Tuning a nanobody against a Pseudoalteromonas phenolica PqqD family protein

The starting design was a nanobody that sat across two helical stretches of its target, a PqqD family protein from Pseudoalteromonas phenolica, and reached over to a strand. Every structure and outcome here reflects a computer's prediction of the interface, not a laboratory measurement. Residues are numbered sequentially along each chain, without an antibody numbering scheme.

Target sequence: MSDNNITLNSTVSRKDDVLDCNVDNETVLMSMDTGSYISTNKQAAIIWELIEQPKNITDIVKALTLSFNVDTEQCQSDVLSFIANMQKENLVTIQN

Starting nanobody: EVQLVESGGGLVQAGGSLRLSCVASGINVSTALLAWYRQPPGNERDWVATIGRRLILYADSVKGRFTVSRDNAKNTLYLQMNSLEPEDTATYYCWDLRRDIWGQGTLVTVSS

The two are predicted to dock like this:
């Protein structure tokens, strides 16, 4: 739904009141507002760390492309999908 | 202003251990998102490990053998490498993911 408003020029911020913890080398994020949560893979866990301060999606893509030596187009698609899911679960805000 | 300087590389026999250091200036390692990478001779850089404030990740090829840590008083990131194999031969770099700043690297050679 809201991923139509997310572009490479968008800035991503963590919402307040999100709880995070590591379980078995995975990061779990939970919205205290809604009680919903997600378990993250390695890429999403790095995204969560990168947005401890607001971060432009282009910069997120650059960091992940370098981190995992993956094709830039595939990385862009994956990052946009992760961010859209985090927004859906009320974990981040997007600023255009 | 941000600088990362690796050291501790050298020649080591297979099965041996080595600890690499990455001294940081212009950032605090306690809160930074930092990574170790390696570049084997003639190959592309491979990710080794990432450490953030609440995050520690390892590549499958090094998990259980390598340990990343930091000493906040010395503003230094460490990579403890145990059970070294010839395939671990590479130049090792530390990297600040947020700022896209790399060190100059330190060469590790593992002989059989």
């Amino acid at each position: 739904m809201s991923d139509n408003n997310i572009t490479l020029n968008s800035t991503v911020s963590r919402k307040d009141d999100v709880l995070d913890c590591n379980v078995d080398n995975e990061t779990v994020l939970m919205s205290m507002d809604t009680g919903s949560y997600i378990s993250t893979n390695k890429q999403a866990a790095i995204i969560w760390e990168l947005i401890e301060q607001p971060k432009n999606i282009t910069d997120i893509v650059k960091a992940l492309t370098l981190s995992f030596n993956v094709d830039t187009e595939q990385c862009q698609s994956d990052v946009l999908s992760f961010i859209a899911n985090m927004q859906k679960e009320n974990l981040v805000t997007i600023q255009n | 202003e941000v600088q990362l300087v690796e050291s501790g590389g050298g020649l080591v026999q297979a099965g041996g251990s080595l600890r690499l250091s990455c001294v940081a200036s212009g950032i605090n390692v306690s809160t930074a998102l930092l990574a170790w990478y390696r570049q084997p001779p003639g190959n592309e850089r491979d990710w080794v490990a990432t450490i953030g404030r609440r995050l520690i990740l390892y590549a499958d090829s090094v998990k259980g053998r390598f340990t990343v840590s930091r000493d906040n008083a010395k503003n230094t990131l460490y990579l403890q490498m145990n059970s070294l194999e010839p395939e671990d031969t590479a130049t090792y770099y530390c990297w600040d993911l947020r700022r896209d700043i790399w060190g100059q690297g330190t060469l590790v050679t593992v002989s059989s």

The binder's L33, L55 and L57 lay along the target helix that includes K42, I46 and E49, while its Y37, W47 and W95 met the target between A63 and F68. Among the salt bridges, binder R54 paired with target D20, binder R53 and R98 with target E52, and binder D100 with target K62. Each swap below is in the binder, and each candidate was made from, and compared with, the best design so far.

The first candidate was L55V, in CDR2, where leucine rested on the target's A45, I46 and E49. Seemingly, its predicted affinity was higher, and it became the best design so far. Valine retained only the I46 contact. Elsewhere, binder W47, R54 and R98 gained packing on target S67, C21 and E52 respectively, while a few contacts vanished, including the salt bridge from binder D60 to target K42. A shorter hydrophobic side chain may have let the loop settle more comfortably.

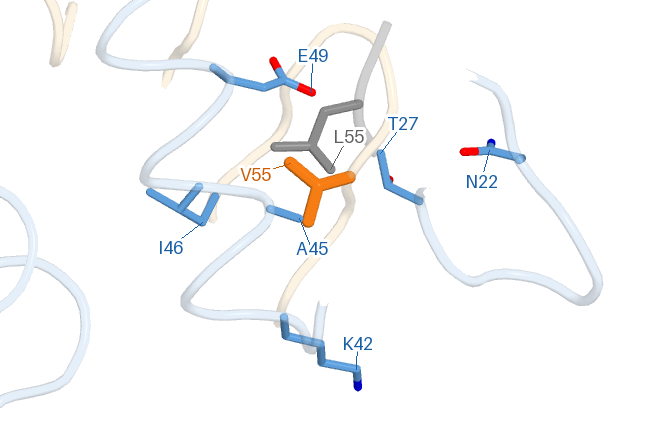
L55V beside target A45, I46 and E49, with the old side chain gray, the new one orange and target residues blue. The close-ups each come from a single predicted structure, whose polar contacts are dashed; a bond that most other predictions lack is treated as absent in the text.

Next came L97V, in CDR3, where leucine only grazed the target's L50 and S67. The predicted effect was strongly affinity-reducing. No reliable binding arrangement emerged. Such faint contacts do not explain the loss, though leucine may have supported the loop's shape.

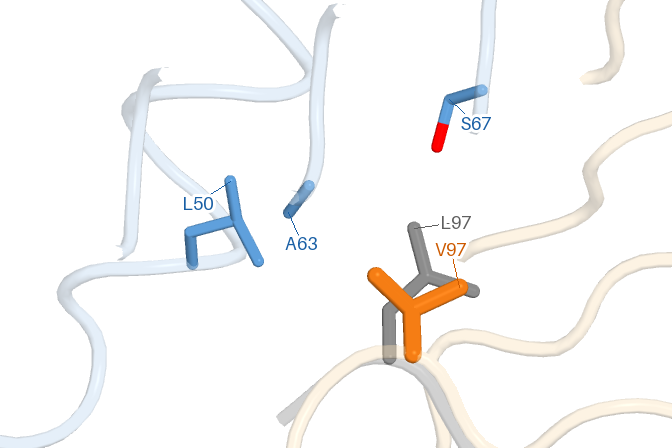
L97V with target L50, A63 and S67.

L33Y+R54T changed two loops. In CDR1, L33 lay against target I46, E49 and L50. In CDR2, R54 packed on target D20 and C21, formed a salt bridge with D20, and hydrogen-bonded to D20 and E49. In the model, the pair appeared to leave the binder much worse at binding, with its placement uncertain. Tyrosine may have crowded the helix, or threonine may have been too short, but the effects could not be separated.

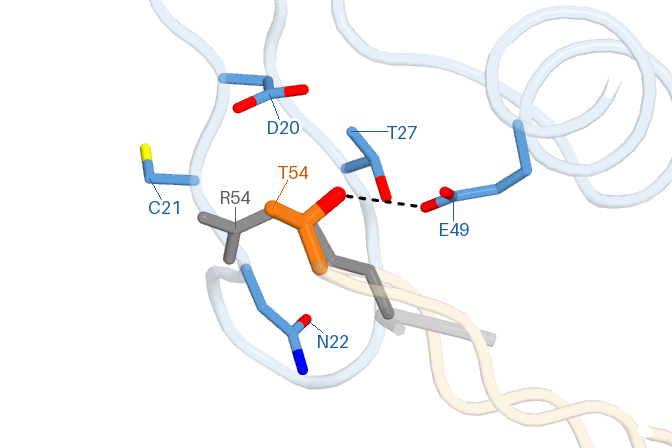
R54T with target D20, C21, N22, T27 and E49.

L97F put an aromatic ring in place of the leucine that brushed target L50 and S67. My read of the prediction was a probable large loss in affinity. The complex could not be modelled convincingly. With both smaller and larger replacements faring badly, this position seemed to need leucine's particular shape.

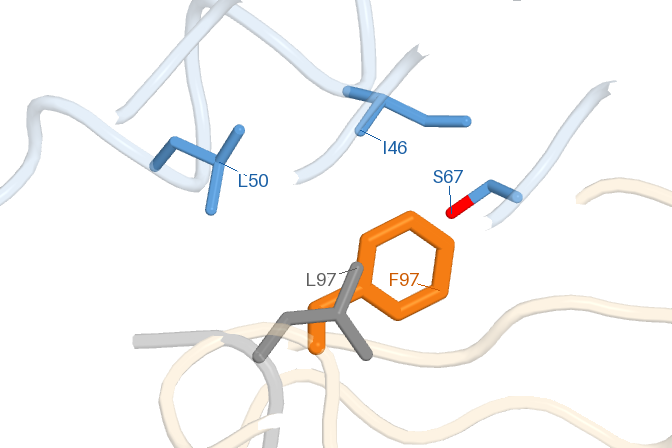
L97F with target I46, L50 and S67.

R54H replaced the arginine that reached target D20, C21 and E49. This candidate was predicted to bind more loosely. Histidine hydrogen-bonded to D20 and kept the backbone bond to E49, but the salt bridge and packing disappeared, as did binder R98's bond to target K55. It probably covered the target's strand less well.

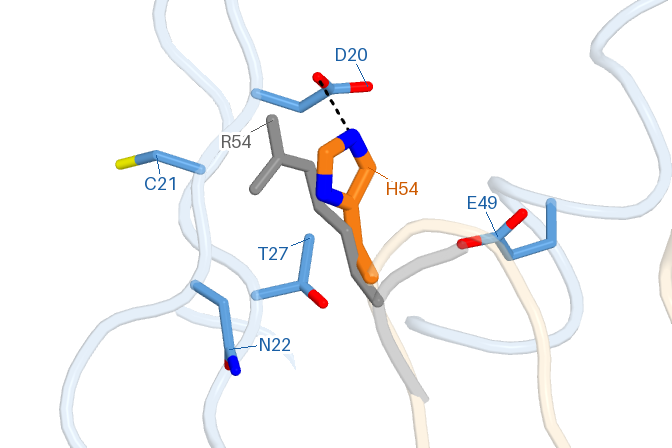
R54H with target D20, C21 and E49.

R98K altered a CDR3 arginine that packed on and formed a salt bridge with target E52, and hydrogen-bonded to target E49 and K55. Its computed affinity seemed about the same, and the swap was not kept. Lysine preserved the salt bridge and the bond to K55 while losing the rest, suggesting that a positive charge on a flexible side chain was sufficient.

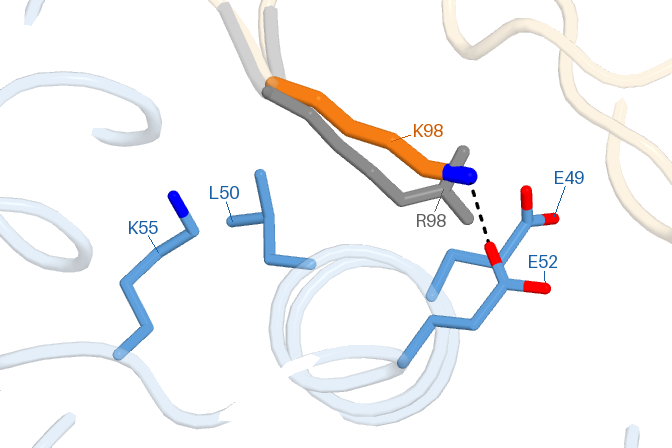
R98K with target E49, E52 and K55.

G52H+L57A combined two CDR2 swaps. G52 had slight contact with target E49, and L57 sat on target K42, I46 and F68. The prediction marked the pair as strongly affinity-reducing and gave no trustworthy structure. Histidine added bulk where there had been no side chain, and alanine removed hydrophobic surface. Either could have been responsible.

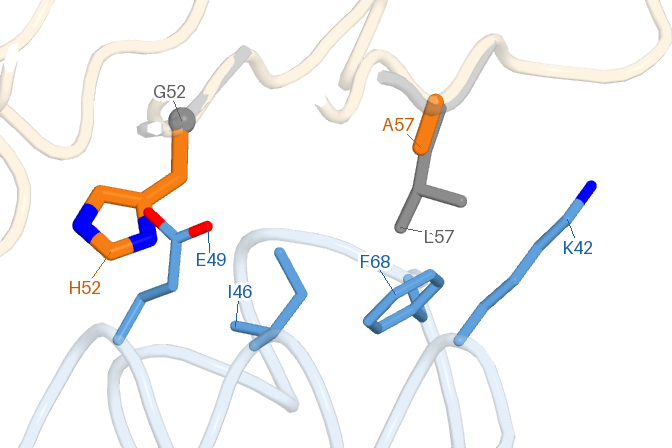
G52H+L57A laid onto the earlier design's pose, with target K42, I46, E49 and F68.

G52F+R54Y introduced rings at the glycine near target E49 and the arginine on target D20 and C21. In the model, the binder appeared far worse at binding, and its position was unresolved. The loop may have lacked room for the rings, though this candidate could not show which mattered.

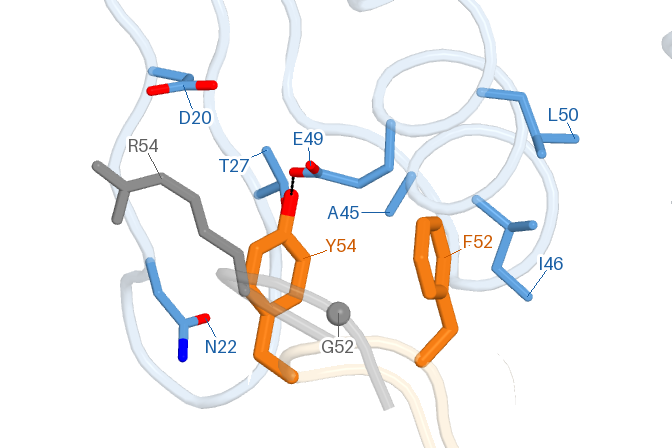
G52F+R54Y with target D20, N22, I46 and E49.

R53H changed the CDR2 arginine that had a salt bridge to target E52 and a backbone hydrogen bond to target E49. I read the prediction as a probable loss in affinity. There was no dependable structure to inspect, but histidine is shorter and mostly uncharged, and plausibly suited this acidic patch less well.

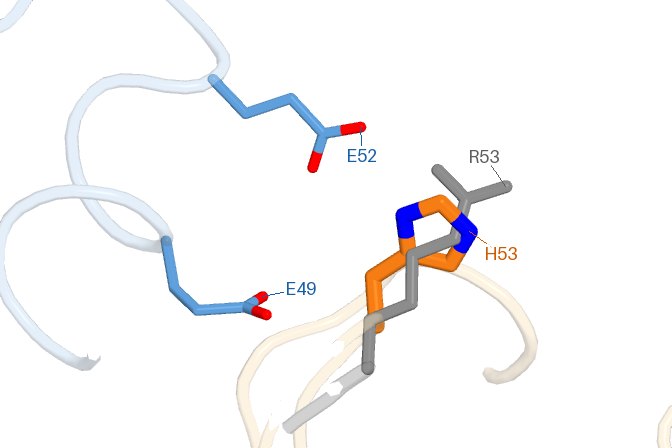
R53H with target E49 and E52.

V55S placed a small polar residue where valine packed on target I46. The candidate was expected to bind far more loosely, and it found no clear seat on the target. Serine's hydroxyl is a poor partner for isoleucine, so the benefit of shortening this side chain probably depended on keeping it hydrophobic.

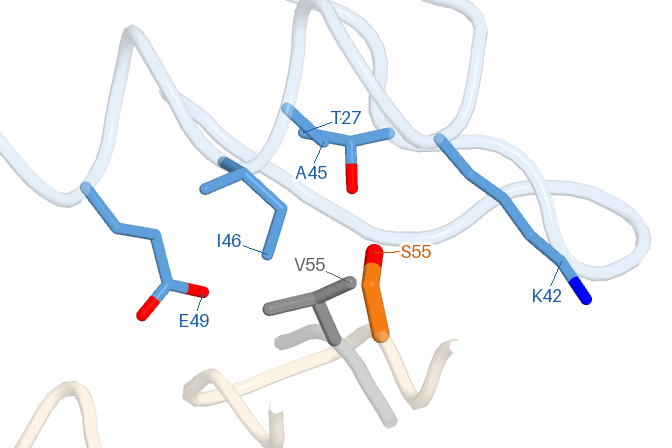
V55S with target A45, I46 and E49.

L33Y+L97F replaced the leucine on target I46, E49 and L50 and the one skimming target L50 and S67. Seemingly, its predicted affinity was much lower, and its docking was uncertain. L97F alone had done similar damage, so this said little about tyrosine at binder position 33.

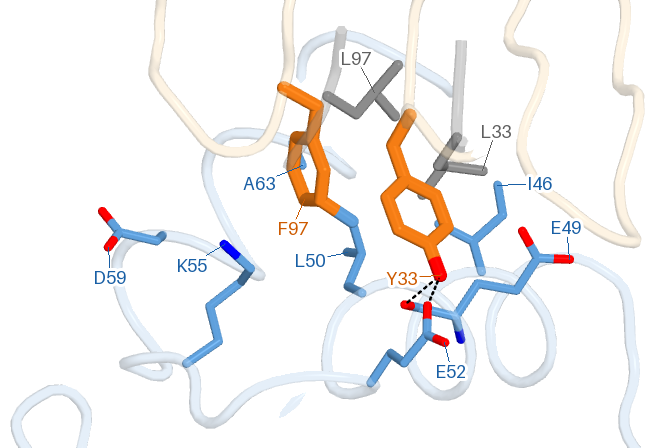
L33Y+L97F with target I46, E49, L50 and A63.

R98Y exchanged the arginine that engaged target E49, E52 and K55 for tyrosine. The computed effect was sharply affinity-reducing, with no credible complex. Unlike lysine, tyrosine cannot form a salt bridge with E52, which probably contributed, perhaps along with its rigid ring.

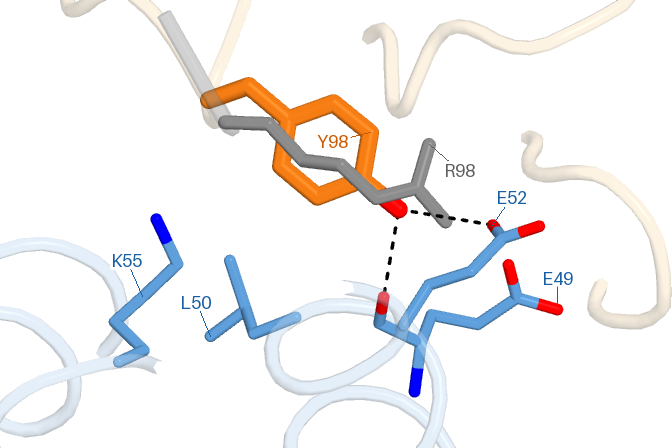
R98Y with target E49, E52 and K55.

R53K+R98L changed both arginines that paired with target E52 and hydrogen-bonded to target E49. In the model, this appeared to leave the binder much worse at binding, without a well-defined orientation. Losing the charge at binder position 98 was a plausible cause, although the two swaps were not separated here.

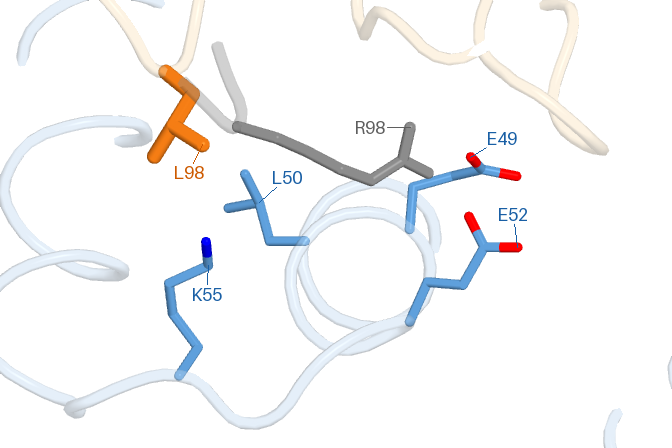
R98L with target E49, L50, E52 and K55.

T50Y+G52H enlarged two CDR2 residues that made only glancing contact, T50 with target I46 and S67, and G52 with target E49. My read of the prediction was a likely steep drop in affinity. The binder could not be placed reliably. Light contact need not mean spare room, and either ring may have disturbed the fit.

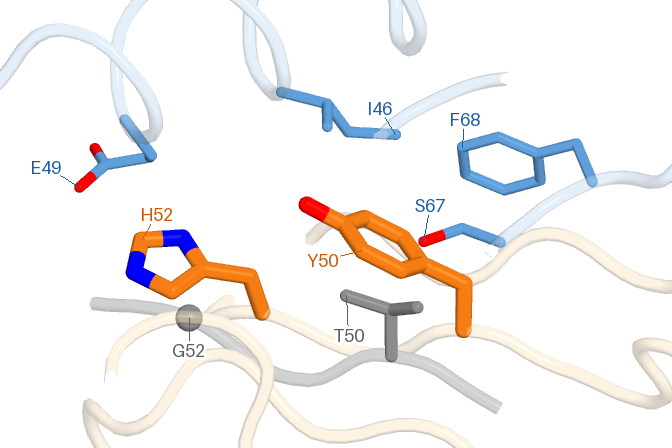
T50Y+G52H with target I46, E49, S67 and F68.

R53K was then tried alone, at the arginine contacting target E49 and E52. It was predicted to bind much like the best design so far, and was not carried forward. Lysine kept the backbone bond to E49 but lost the salt bridge to E52, so that pairing seemed dispensable. This also pointed to R98L as the likely problem in R53K+R98L.

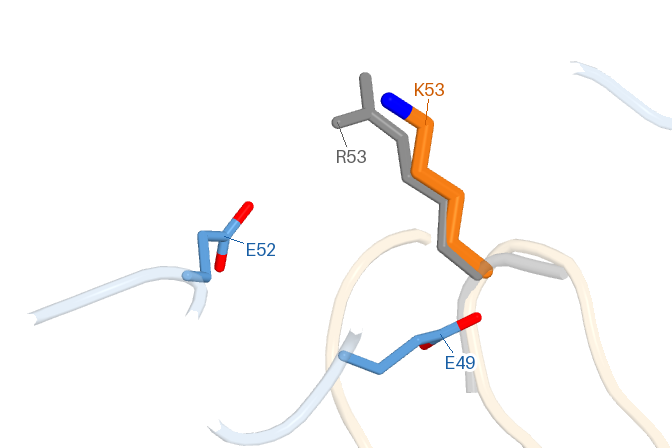
R53K with target E49 and E52.

G52F isolated the swap at the glycine lying close to target E49. Its modelled affinity seemed far lower, and no convincing complex formed. This swap was enough to account for the G52F+R54Y result. The loop probably needed glycine's small size or backbone freedom.

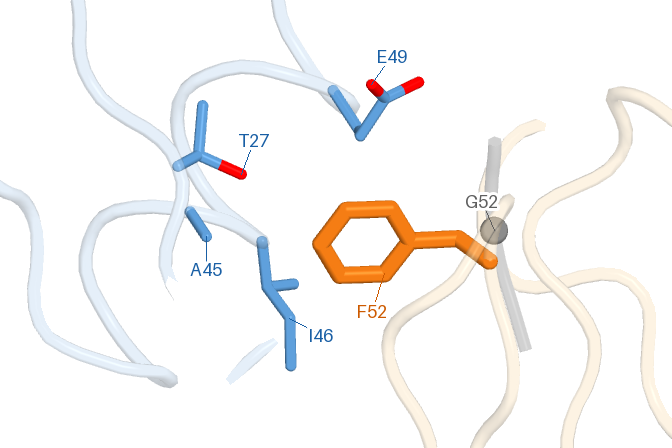
G52F with target A45, I46 and E49.

R54G removed the side chain that lay on target D20 and C21. The prediction classed it as strongly affinity-reducing and left the binding arrangement in doubt. Glycine offers no side chain to cover the strand and may also have loosened the loop.

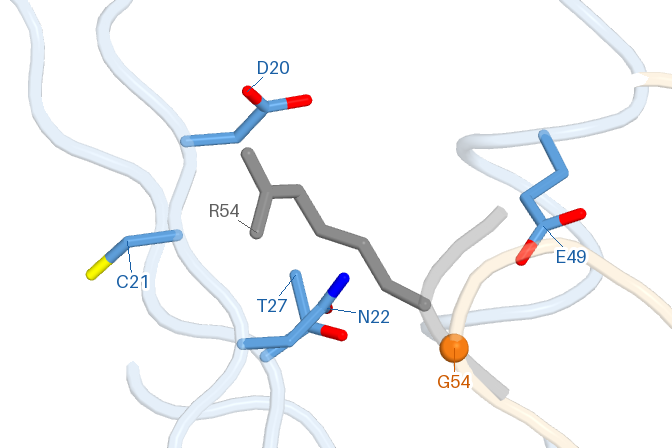
R54G with target D20, C21, N22 and T27.

L57M changed the leucine resting on target K42, I46 and F68. In the model, it appeared to leave the binder better at binding, and it joined L55V in the best design so far. Methionine touched the same residues. Binder V55 gained packing on target K42 and binder I56 a backbone hydrogen bond to it, while binder R53 lost its salt bridge to target E52. Methionine's flexibility may have let the neighboring backbone approach the helix.

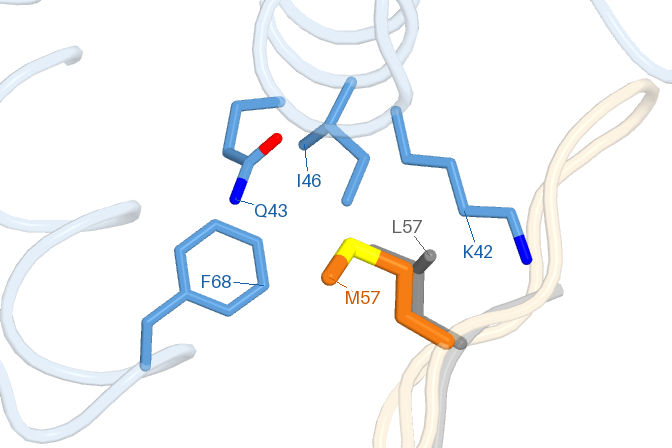
L57M with target K42, I46 and F68.

R54L+W95L replaced the arginine then touching target D20, C21, N22 and E49, and a CDR3 tryptophan packed on target A63 and L66. I read the prediction as a probable gain in affinity, and both swaps were kept. L54 packed on target D20, C21, T27 and E49, with backbone hydrogen bonds to N22 and E49, while L95 only brushed target L66. Binder R53 took over the salt bridge to target D20, though near the like-charged target R14. Binder V55 gained a backbone bond to target E49, and binder M57 lost contact with target I46. Packing at position 54 may have mattered more than charge, but neither swap was tested alone.

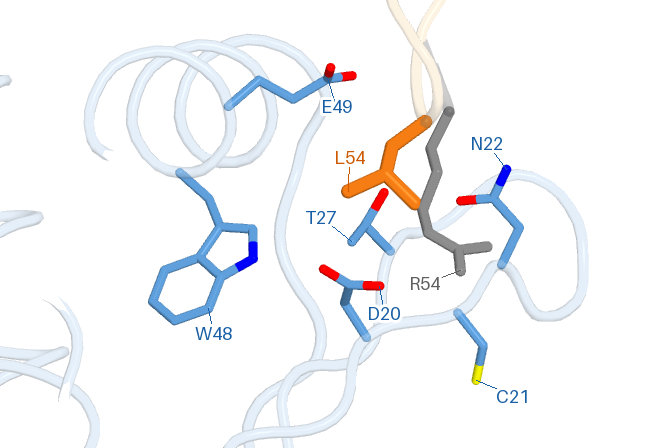
R54L with target D20, C21, N22, T27 and E49.

The best design overall was therefore R54L+L55V+L57M+W95L. It was predicted to bind far better than the starting design, with moderate confidence in the modelled interface.

Final sequence: EVQLVESGGGLVQAGGSLRLSCVASGINVSTALLAWYRQPPGNERDWVATIGRLVIMYADSVKGRFTVSRDNAKNTLYLQMNSLEPEDTATYYCLDLRRDIWGQGTLVTVSS

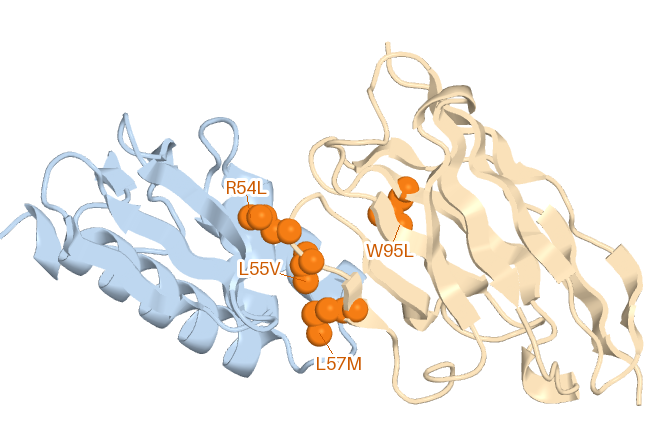
The final complex, with the target pale blue, the binder pale orange and the side chains that differ from the start as orange spheres.

For this target, the predictions favor hydrophobic cover along its helix from K42 to L50, supplied by leucine at binder position 33, compact valine at 55 and flexible methionine at 57, with CDR2 backbone hydrogen bonds to target K42 and E49. Binder position 54 appears to need a side chain that packs on the target's D20 and C21. Leucine served there in combination with W95L, with binder R53 supplying the charge for D20. The predictions also favor arginine or lysine at binder positions 53 and 98, the latter facing target E52. Binder Y37, W47 and W102 covered the target's L66 to F68, and binder D100 paired with target K62, though none of these was varied.

The predictions argue against bulk at binder G52, a small polar residue at 55, histidine at 53 or 54, glycine at 54 and loss of the charge at 98. They also favor leaving binder L97 alone, however little of the target it touches.